The target is a DUF2384 domain-containing protein from Alphaproteobacteria: MSMLTRKDVTALFGELDDVVIAKIIATGATPDELAEAHAWLTNDEPLMNAGRPLPSGRVARLVDIFAAIKEEEEQEEVVRQG

The starting binder is a nanobody: QVQLQESGGGLVQAGGSLRLSCAASGSGVRWIFMGWYRQAPGKEREQVAGIALYGGPNYADSVKGRFTISRDNDTVYLQMNSLKPEDTAVYYCAALMLSRSDGPTPEEYWGQGTQVTVSS

Backbone model:
């Protein structure tokens, strides 16, 4: 069985809102796909220079979820200062 | 359309320093990774340094301790200290970005390159 659990997500990314964790699990991604998304998001070796295909499918959706979270956090910080 | 604009290359004596800059621009995109690559004549292109959205910087062994990558929003910098003739190359800014106009689509972008020449 390759279903993601809350523990799988928090082991890689730490504590996240329950809504965010539910969104990640709802992608249907496997633990391996989550690990691949994590590698792209954390610069785990120079993946772009290694000739590896760009993320697609569920991996791309995971990458987008985490990138959107980061963008939202940055926007909230700017609004608080203004 | 995403554009990467590089600046800061040039000629410098061995032991000197240069600071490269690369600004990413374009509507509806979000960066995931930005980095610097280089290619010297007769050699394969290699990653020099990179920084990702959730990770710390990464460096090629040949530049560790001498080069520092940093990021401010959509601009990435490469501080190059203690330059050697072996660092002579065309330096490219590269980015992995998400386009949001048709849903999340990761795409690879490259700058046109900037020459760095280190003379003895």
């Amino acid at each position: 069985m390759s279903m993601l659990t809350r523990k799988d997500v928090t082991a890689l990314f730490g504590e996240l809102d329950d809504v965010v964790i539910a969104k990640i699990i709802a992608t249907g991604a496997t633990p391996d796909e989550l690990a691949e998304a994590h590698a792209w998001l954390t610069n785990d070796e120079p993946l772009m220079n290694a000739g590896r295909p760009l993320p697609s499918g569920r991996v791309a959706r995971l990458v987008d979820i985490f990138a959107a979270i980061k963008e939202e956090e940055e926007q909230e910080e700017v609004v608080r200062q203004g | 359309q995403v554009q990467l604009q590089e600046s800061g290359g040039g000629l410098v004596q061995a032991g000197g320093s240069l600071r490269l800059s690369c600004a990413a621009s374009g509507s509806g995109v979000r960066w995931i990774f930005m980095g610097w690559y280089r290619q010297a004549p007769g050699k394969e292109r290699e990653q020099v340094a990179g920084i990702a959205l959730y990770g710390g910087p990464n460096y090629a062994d040949s530049v560790k301790g001498r080069f520092t990558i940093s990021r401010d929003n959509d601009t990435v910098y490469l501080q190059m200290n203690s330059l050697k003739p072996e660092d002579t190359a065309v330096y490219y800014c590269a980015a992995l970005m998400l386009s949001r106009s048709d849903g999340p689509t990761p795409e690879e972008y490259w700058g046109q390159g900037t020459q760095v020449t280190v003379s003895s």

Residues are numbered sequentially along each chain, without an antibody numbering scheme. Every structure and outcome here is a model's prediction, unverified by experiment.

The site spans two helical stretches of the target and the loop between them. One stretch offers hydrophobic Trp40 and Leu41, while the other surrounds Val63, Phe66 and Ala67 with charged Asp64, Lys70 and Glu71. The loop mixes acidic Asp44 and Glu45 with nonpolar Pro46, Leu47, Leu54 and Pro55. Each round makes swaps in the template, the best binder so far.

Problem 1. How does binding shift, if at all, with phenylalanine in place of Val29, tyrosine in place of Phe33, histidine in place of Asn58 and valine in place of Leu98?

Solution. It is predicted to shift sharply upward, and this variant becomes the template. In CDR1, position 33 moves from the target's Asn43 and Met48 to Pro46 and Leu47, nonpolar partners suited to a ring. His58 settles against the target's Asp44, Val98 keeps Asp64 but releases Val63, and position 29 still has no lasting contact. The binder's Tyr37 gains a hydrogen bond to the target's Glu45, and its Tyr54 reaches Phe13. A better grip on the loop may explain the gain, though no single swap can take credit.

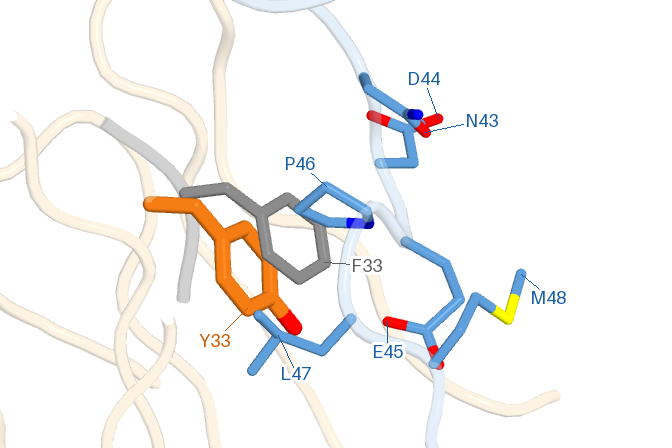
Tyrosine (orange) in place of Phe33 (gray), with target residues Asn43 to Met48 in blue. Here and below, any dashes link polar atoms that lie close in one sampled model; some don't hold up in repeat predictions, and the text doesn't count them.

Problem 2. Would glutamate in place of Gly55, glycine in place of Ser99, tryptophan in place of Arg100 and threonine in place of Asp102 make binding worse or better?

Solution. Far worse, in the model. The binder docks differently, with Glu55 forming a salt bridge to the target's Arg6. Arg100's bridge to the target's Glu71 is gone, and none of the three new CDR3 residues holds a contact.

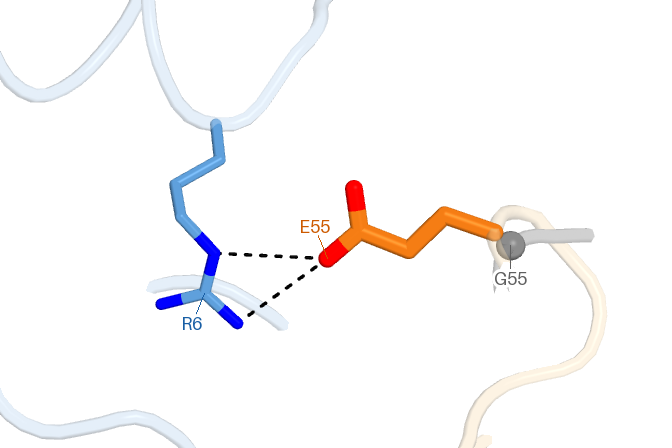
Glutamate in place of Gly55 near the target's Arg6, with the old binder laid onto the new pose.

Problem 3. With glycine in place of Arg30, valine in place of Tyr33, leucine in place of Val98 and glycine in place of Pro104, is the binder worse than the template?

Solution. Yes, it is predicted to be much worse, and the model cannot place it reliably. Arg30 had formed salt bridges to the target's Asp64 and Glu71, Tyr33 had covered Pro46 and Leu47, and Pro104 had rested against Ala60, Arg61 and Asp64. Shrinking all three probably removes too much interface.

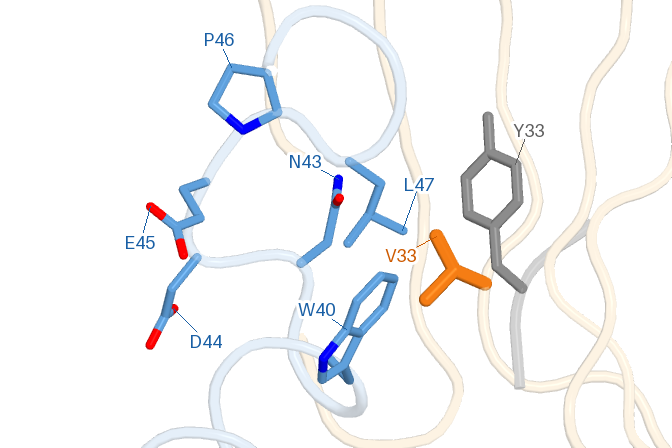
Valine in place of Tyr33, with the target's Trp40 and Asn43 to Leu47.

Problem 4. What is the binding outcome of alanine in place of Tyr33?

Solution. A large predicted reduction. Alanine leaves the target's Pro46 and Leu47 and only grazes Asn43, which the binder's Ala52 now touches too. The binder's Tyr37 also loses Glu45, hydrogen bond included, and Leu47. Tyr33 therefore seems both to cover the loop and to help seat a neighbor.

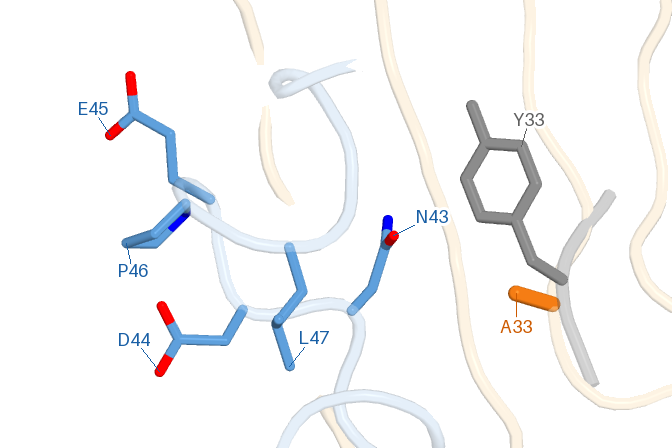
Alanine in place of Tyr33 beside target residues Asn43 to Leu47.

Problem 5. Is binding compromised by glycine in place of Tyr33, lysine in place of Gly55, leucine in place of Ser101 and serine in place of Pro104?

Solution. Yes, predicted binding falls, though less steeply than with alanine alone. Gly33 merely brushes the target's Pro46, the binder's Tyr37 again loses Glu45, and Leu101 and Ser104 hold nothing steadily. Lys55 gains a salt bridge to the target's Asp44, which may soften the loss, but that swap is not tested alone.

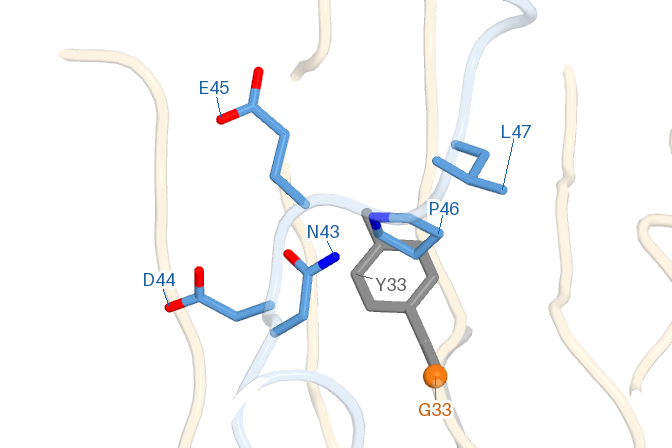
Glycine in place of Tyr33 beside target residues Asn43 to Leu47.

Problem 6. What happens to binding with isoleucine in place of Arg100?

Solution. It likely goes far down, and no dependable pose emerges. Arginine's long, positive side chain had reached from CDR3 to the target's Glu71. Isoleucine is short and uncharged, so losing that salt bridge is the probable cause.

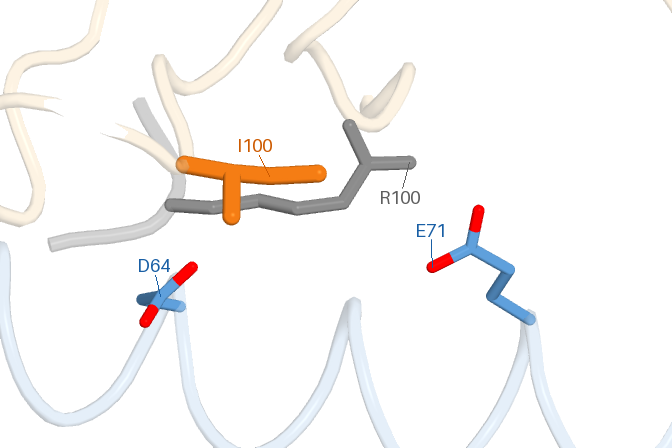
Isoleucine in place of Arg100, with the target's Asp64 and Glu71.

Problem 7. Which way does binding shift with glycine in place of Ile32, proline in place of Leu53, alanine in place of Tyr54 and tyrosine in place of Glu108?

Solution. Steeply downward, by prediction, with the docking left uncertain. Ile32 had touched the target's Leu41 and Val63, Leu53 its Ala67 and Lys70, and Glu108 its Leu47. Tyr54 had lain against the target's Phe13, Leu41, Phe66 and Lys70, hydrogen bonding to the backbones of Leu41 and Phe66. The swaps probably strip much of this hydrophobic center.

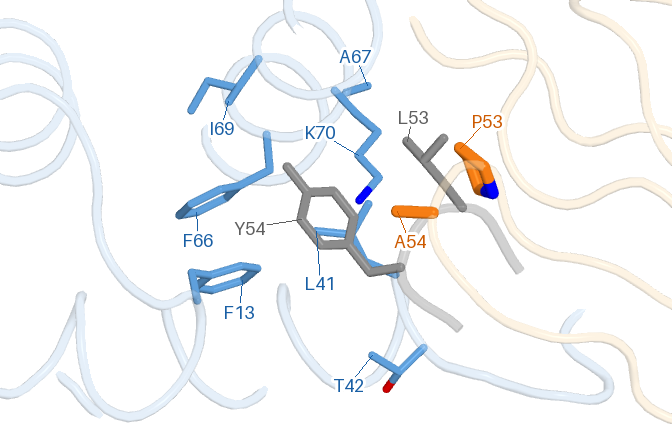
Alanine in place of Tyr54 and proline in place of Leu53, laid onto the earlier pose near the target's Phe13, Leu41, Phe66 and Lys70.

Problem 8. Would glycine in place of Pro106 make the binder worse or better?

Solution. Better, the model predicts, and this variant becomes the template. Proline had rested against the target's Pro55 and Ala60, whereas glycine makes a backbone-to-backbone hydrogen bond with Pro55. The binder's Asp102 also gains a hydrogen bond, involving backbone, with the target's Arg61. Glycine is flexible and has the amide hydrogen that proline lacks, which may let CDR3 fit more closely.

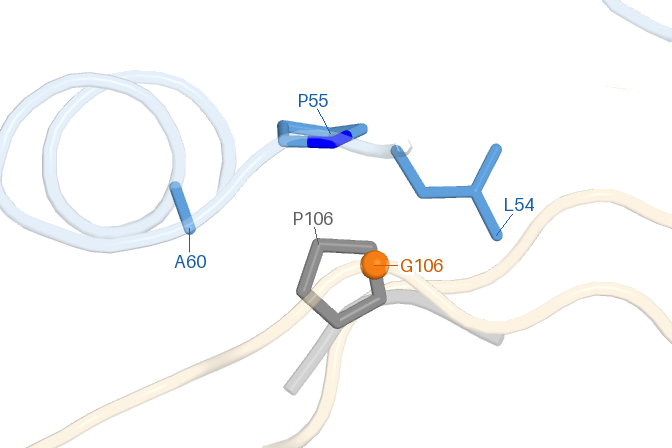
Glycine in place of Pro106, with the target's Leu54, Pro55 and Ala60.

Problem 9. Is the variant with aspartate in place of Ala52 worse than the template?

Solution. Yes, far worse in the prediction. Alanine in CDR2 had sat against the target's Thr42. With aspartate the binder docks differently and pairs with the target's Arg6, as in round 2. A negative charge may be unwelcome so near the target's acidic loop.

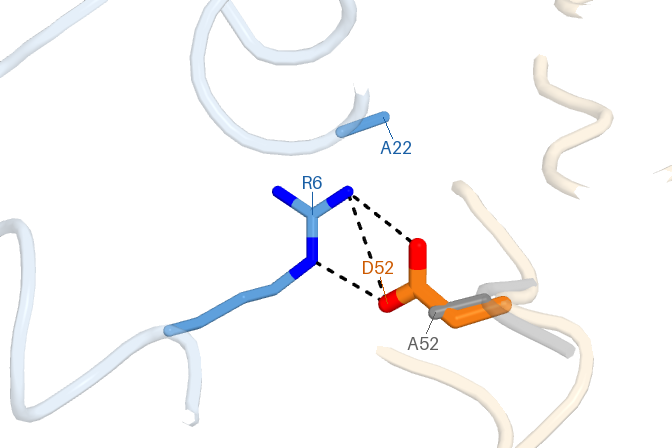
Aspartate in place of Ala52, with the target's Arg6 and Ala22 and the old binder laid onto the new pose.

Problem 10. What is the outcome of phenylalanine in place of Leu53, isoleucine in place of Leu96, lysine in place of Arg100 and proline in place of Asp102?

Solution. A large reduction in modelled binding, with no trustworthy placement. Leu96 had nestled among the target's Trp40, Pro46 and Leu54, where a differently branched side chain may fit poorly. Yet Phe53 adds bulk, Lys100 shortens the charge's reach and Pro102 constrains the backbone, so the cause stays open.

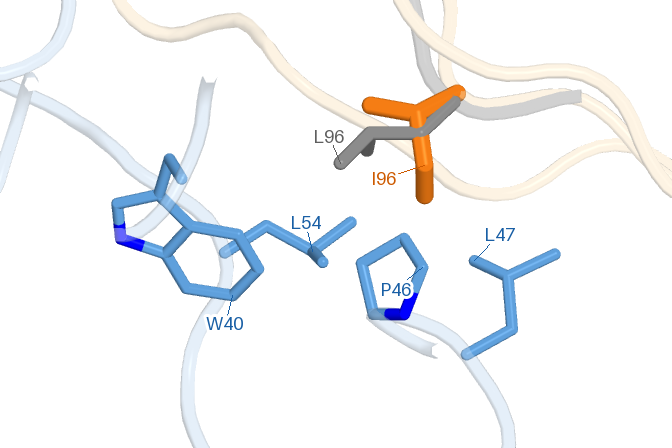
Isoleucine in place of Leu96, laid onto the earlier pose among the target's Trp40, Pro46, Leu47 and Leu54.

Problem 11. Does alanine in place of Gly106 compromise binding?

Solution. Yes, severely, according to the model. Alanine touches the target's Pro55 but loses the backbone hydrogen bond, and the binder's Glu108 slips off the target's Leu54. Since alanine also has an amide hydrogen, glycine's advantage over both it and proline probably lies in its small size or backbone freedom.

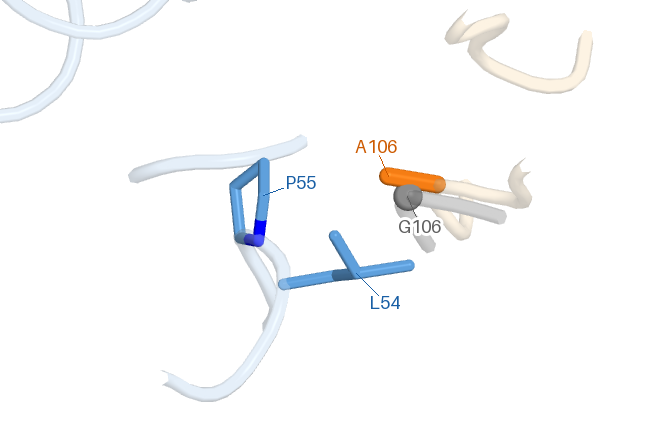
Alanine in place of Gly106 beside the target's Leu54 and Pro55.

Problem 12. What happens to binding with tyrosine in place of Arg30?

Solution. It likely drops a long way. Tyrosine keeps contact with the target's Ala67, Ala68 and Glu71 but cannot replace the salt bridges to Asp64 and Glu71. CDR3 also loses contacts with the target's Leu54, Arg61 and Asp64, while the binder's Tyr33 and His58 gain some with Asp44. This acidic patch appears to need charge more than bulk.

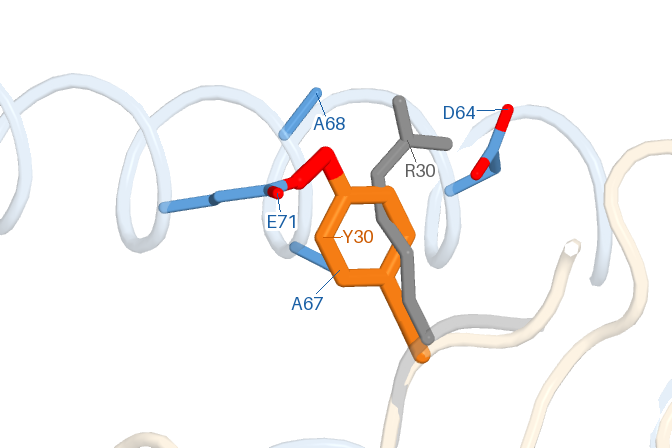
Tyrosine in place of Arg30, with the target's Asp64, Ala67, Ala68 and Glu71.

Problem 13. How does binding shift with tyrosine in place of Pro57?

Solution. Sharply downward, in the model. Proline has no lasting target contact and tyrosine only skims the target's Asp44, so the contacts do not explain the result. Proline may help hold CDR2 in shape.

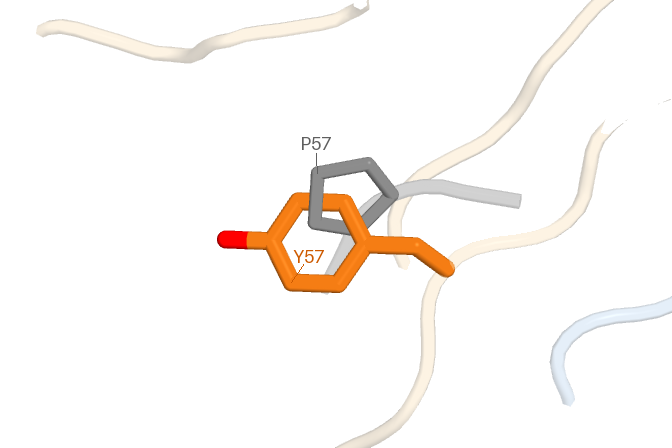
Tyrosine in place of Pro57, with no target residue close enough to draw.

Problem 14. Would leucine in place of Ile32 make binding worse or better?

Solution. Much worse, by prediction, and the model finds no convincing pose. Isoleucine had fitted against the target's Leu41 and Val63. Leucine is the same size and similarly hydrophobic but branches farther from the backbone, which suggests that shape matters here.

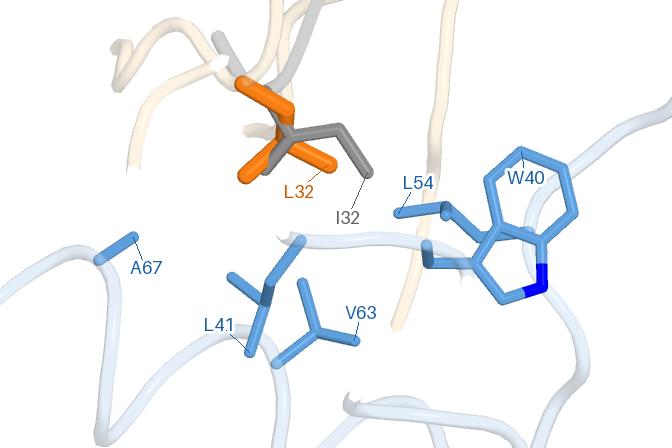
Leucine in place of Ile32, with the target's Trp40, Leu41, Leu54, Val63 and Ala67.

Problem 15. With aspartate in place of Leu53, glutamate in place of Tyr54, valine in place of Ala95 and histidine in place of Thr105, is the binder worse than the template?

Solution. Yes, it is expected to be far worse, and its placement is unresolved. Ala95 and Thr105 had made only glancing contacts. The likelier trouble is two acids facing the target's largely nonpolar Phe13, Leu41, Phe66 and Ala67, despite its nearby Lys70.

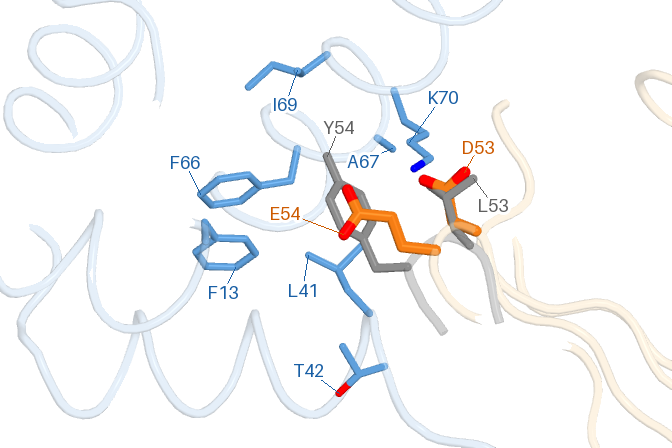
Glutamate in place of Tyr54 and aspartate in place of Leu53, laid onto the earlier pose near the target's Phe13, Leu41, Phe66 and Lys70.

Problem 16. What is the outcome of phenylalanine in place of Ile32, histidine in place of Arg100, tyrosine in place of Asp102 and proline in place of Glu107?

Solution. A large predicted reduction, without a reliable pose. Phe32 may crowd the target's Leu41 and Val63, and mostly neutral His100 is a poor partner for its Glu71. Both positions are sensitive on their own, though the other two swaps may contribute.

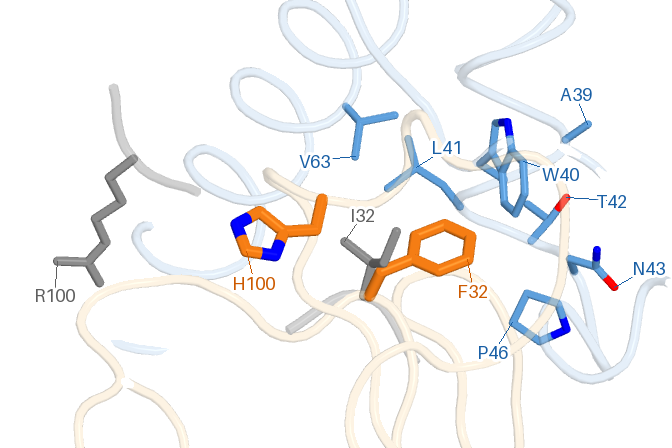
Phenylalanine in place of Ile32 and histidine in place of Arg100, laid onto the earlier pose, with target residues including Trp40, Leu41 and Val63.

Problem 17. Is binding compromised by proline in place of Val98, aspartate in place of Ser99, asparagine in place of Asp102 and proline in place of Glu108?

Solution. Yes, heavily in the model, which cannot settle on a complex. In the template, Val98 meets the target's Val63 and Asp64, and Glu108 its Leu47 and Leu54. Two prolines could distort CDR3, and Asp99 could repel the target's Asp64.

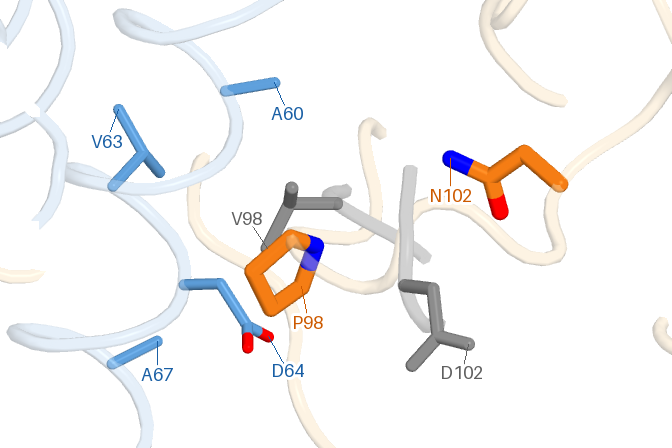
Proline in place of Val98 and asparagine in place of Asp102, with the target's Ala60, Val63, Asp64 and Ala67.

Problem 18. What happens with glutamine in place of Arg30, arginine in place of Ala94, alanine in place of Leu96 and tyrosine in place of Asp102?

Solution. Binding likely falls steeply, and the docking is uncertain. Neutral Gln30 cannot form salt bridges to the target's Asp64 and Glu71, and Ala96 is probably too small to span its Trp40, Pro46 and Leu54. Arg94 also brings charge near the target's Leu47. These effects cannot be separated.

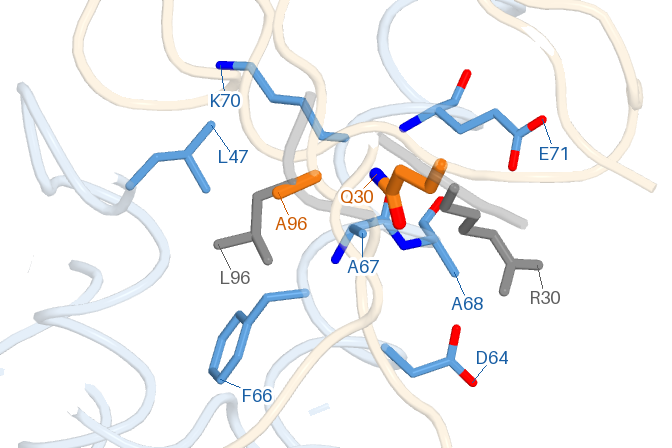
Alanine in place of Leu96 and glutamine in place of Arg30, laid onto the earlier pose, with target residues including Leu47, Asp64 and Glu71.

Problem 19. How does binding shift with lysine in place of Trp31, lysine in place of Val98, histidine in place of Ser101 and valine in place of Asp102?

Solution. It is predicted to shift far downward, with no credible pose. Trp31 and Ser101 had only brushed the target, while Asp102 had hydrogen bonded with its Arg61. Lys98 might suit the target's Asp64, but it replaces a compact nonpolar partner for Val63. Adding positive charge near an acidic helix is evidently no guarantee.

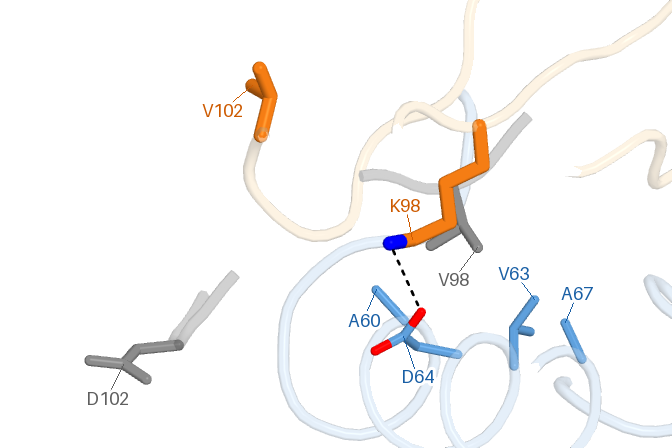
Lysine in place of Val98 and valine in place of Asp102, with the target's Ala60, Val63, Asp64 and Ala67.

The best design overall is the template from round 8: QVQLQESGGGLVQAGGSLRLSCAASGSGFRWIYMGWYRQAPGKEREQVAGIALYGGPHYADSVKGRFTISRDNDTVYLQMNSLKPEDTAVYYCAALMVSRSDGPTGEEYWGQGTQVTVSS

It carries Phe29, Tyr33, His58, Val98 and Gly106. It is predicted to bind far better than the starting nanobody, with moderate confidence in the modelled interface.

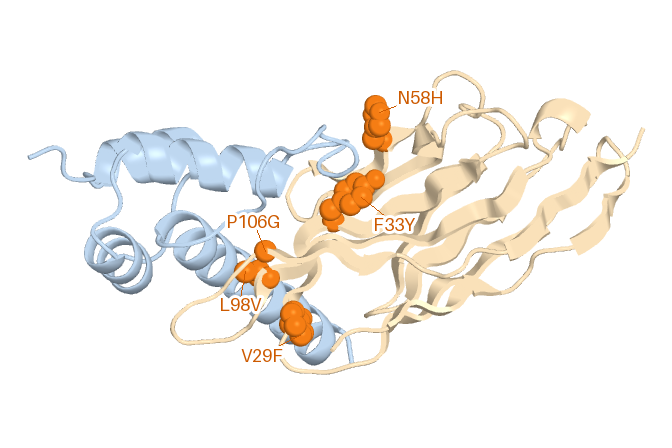
The final complex, with the target in pale blue, the binder in pale orange and side chains that differ from the start as orange spheres.

What does this target want from a binder? The predictions favor arginines at 30 and 100 for the target's acidic helix, isoleucine at 32 against its Leu41 and Val63, and tyrosine at 33 over its Pro46 and Leu47, with the binder's Tyr37 bonded to Glu45. They favor glycine at 106, where the backbone meets the target's Pro55, along with a small, uncharged residue at 52 and proline at 57. Hydrophobic Leu53, Tyr54, Leu96 and Val98 complete the binder's modelled interface, though they are changed only alongside other swaps.

The predictions disfavor neutralizing either arginine, shrinking Tyr33, reshaping Ile32, adding a side chain at 106 or bringing acids into CDR2. A new salt bridge is no reason by itself to keep a swap, since both variants that reach the target's Arg6 dock differently and are predicted to bind far worse.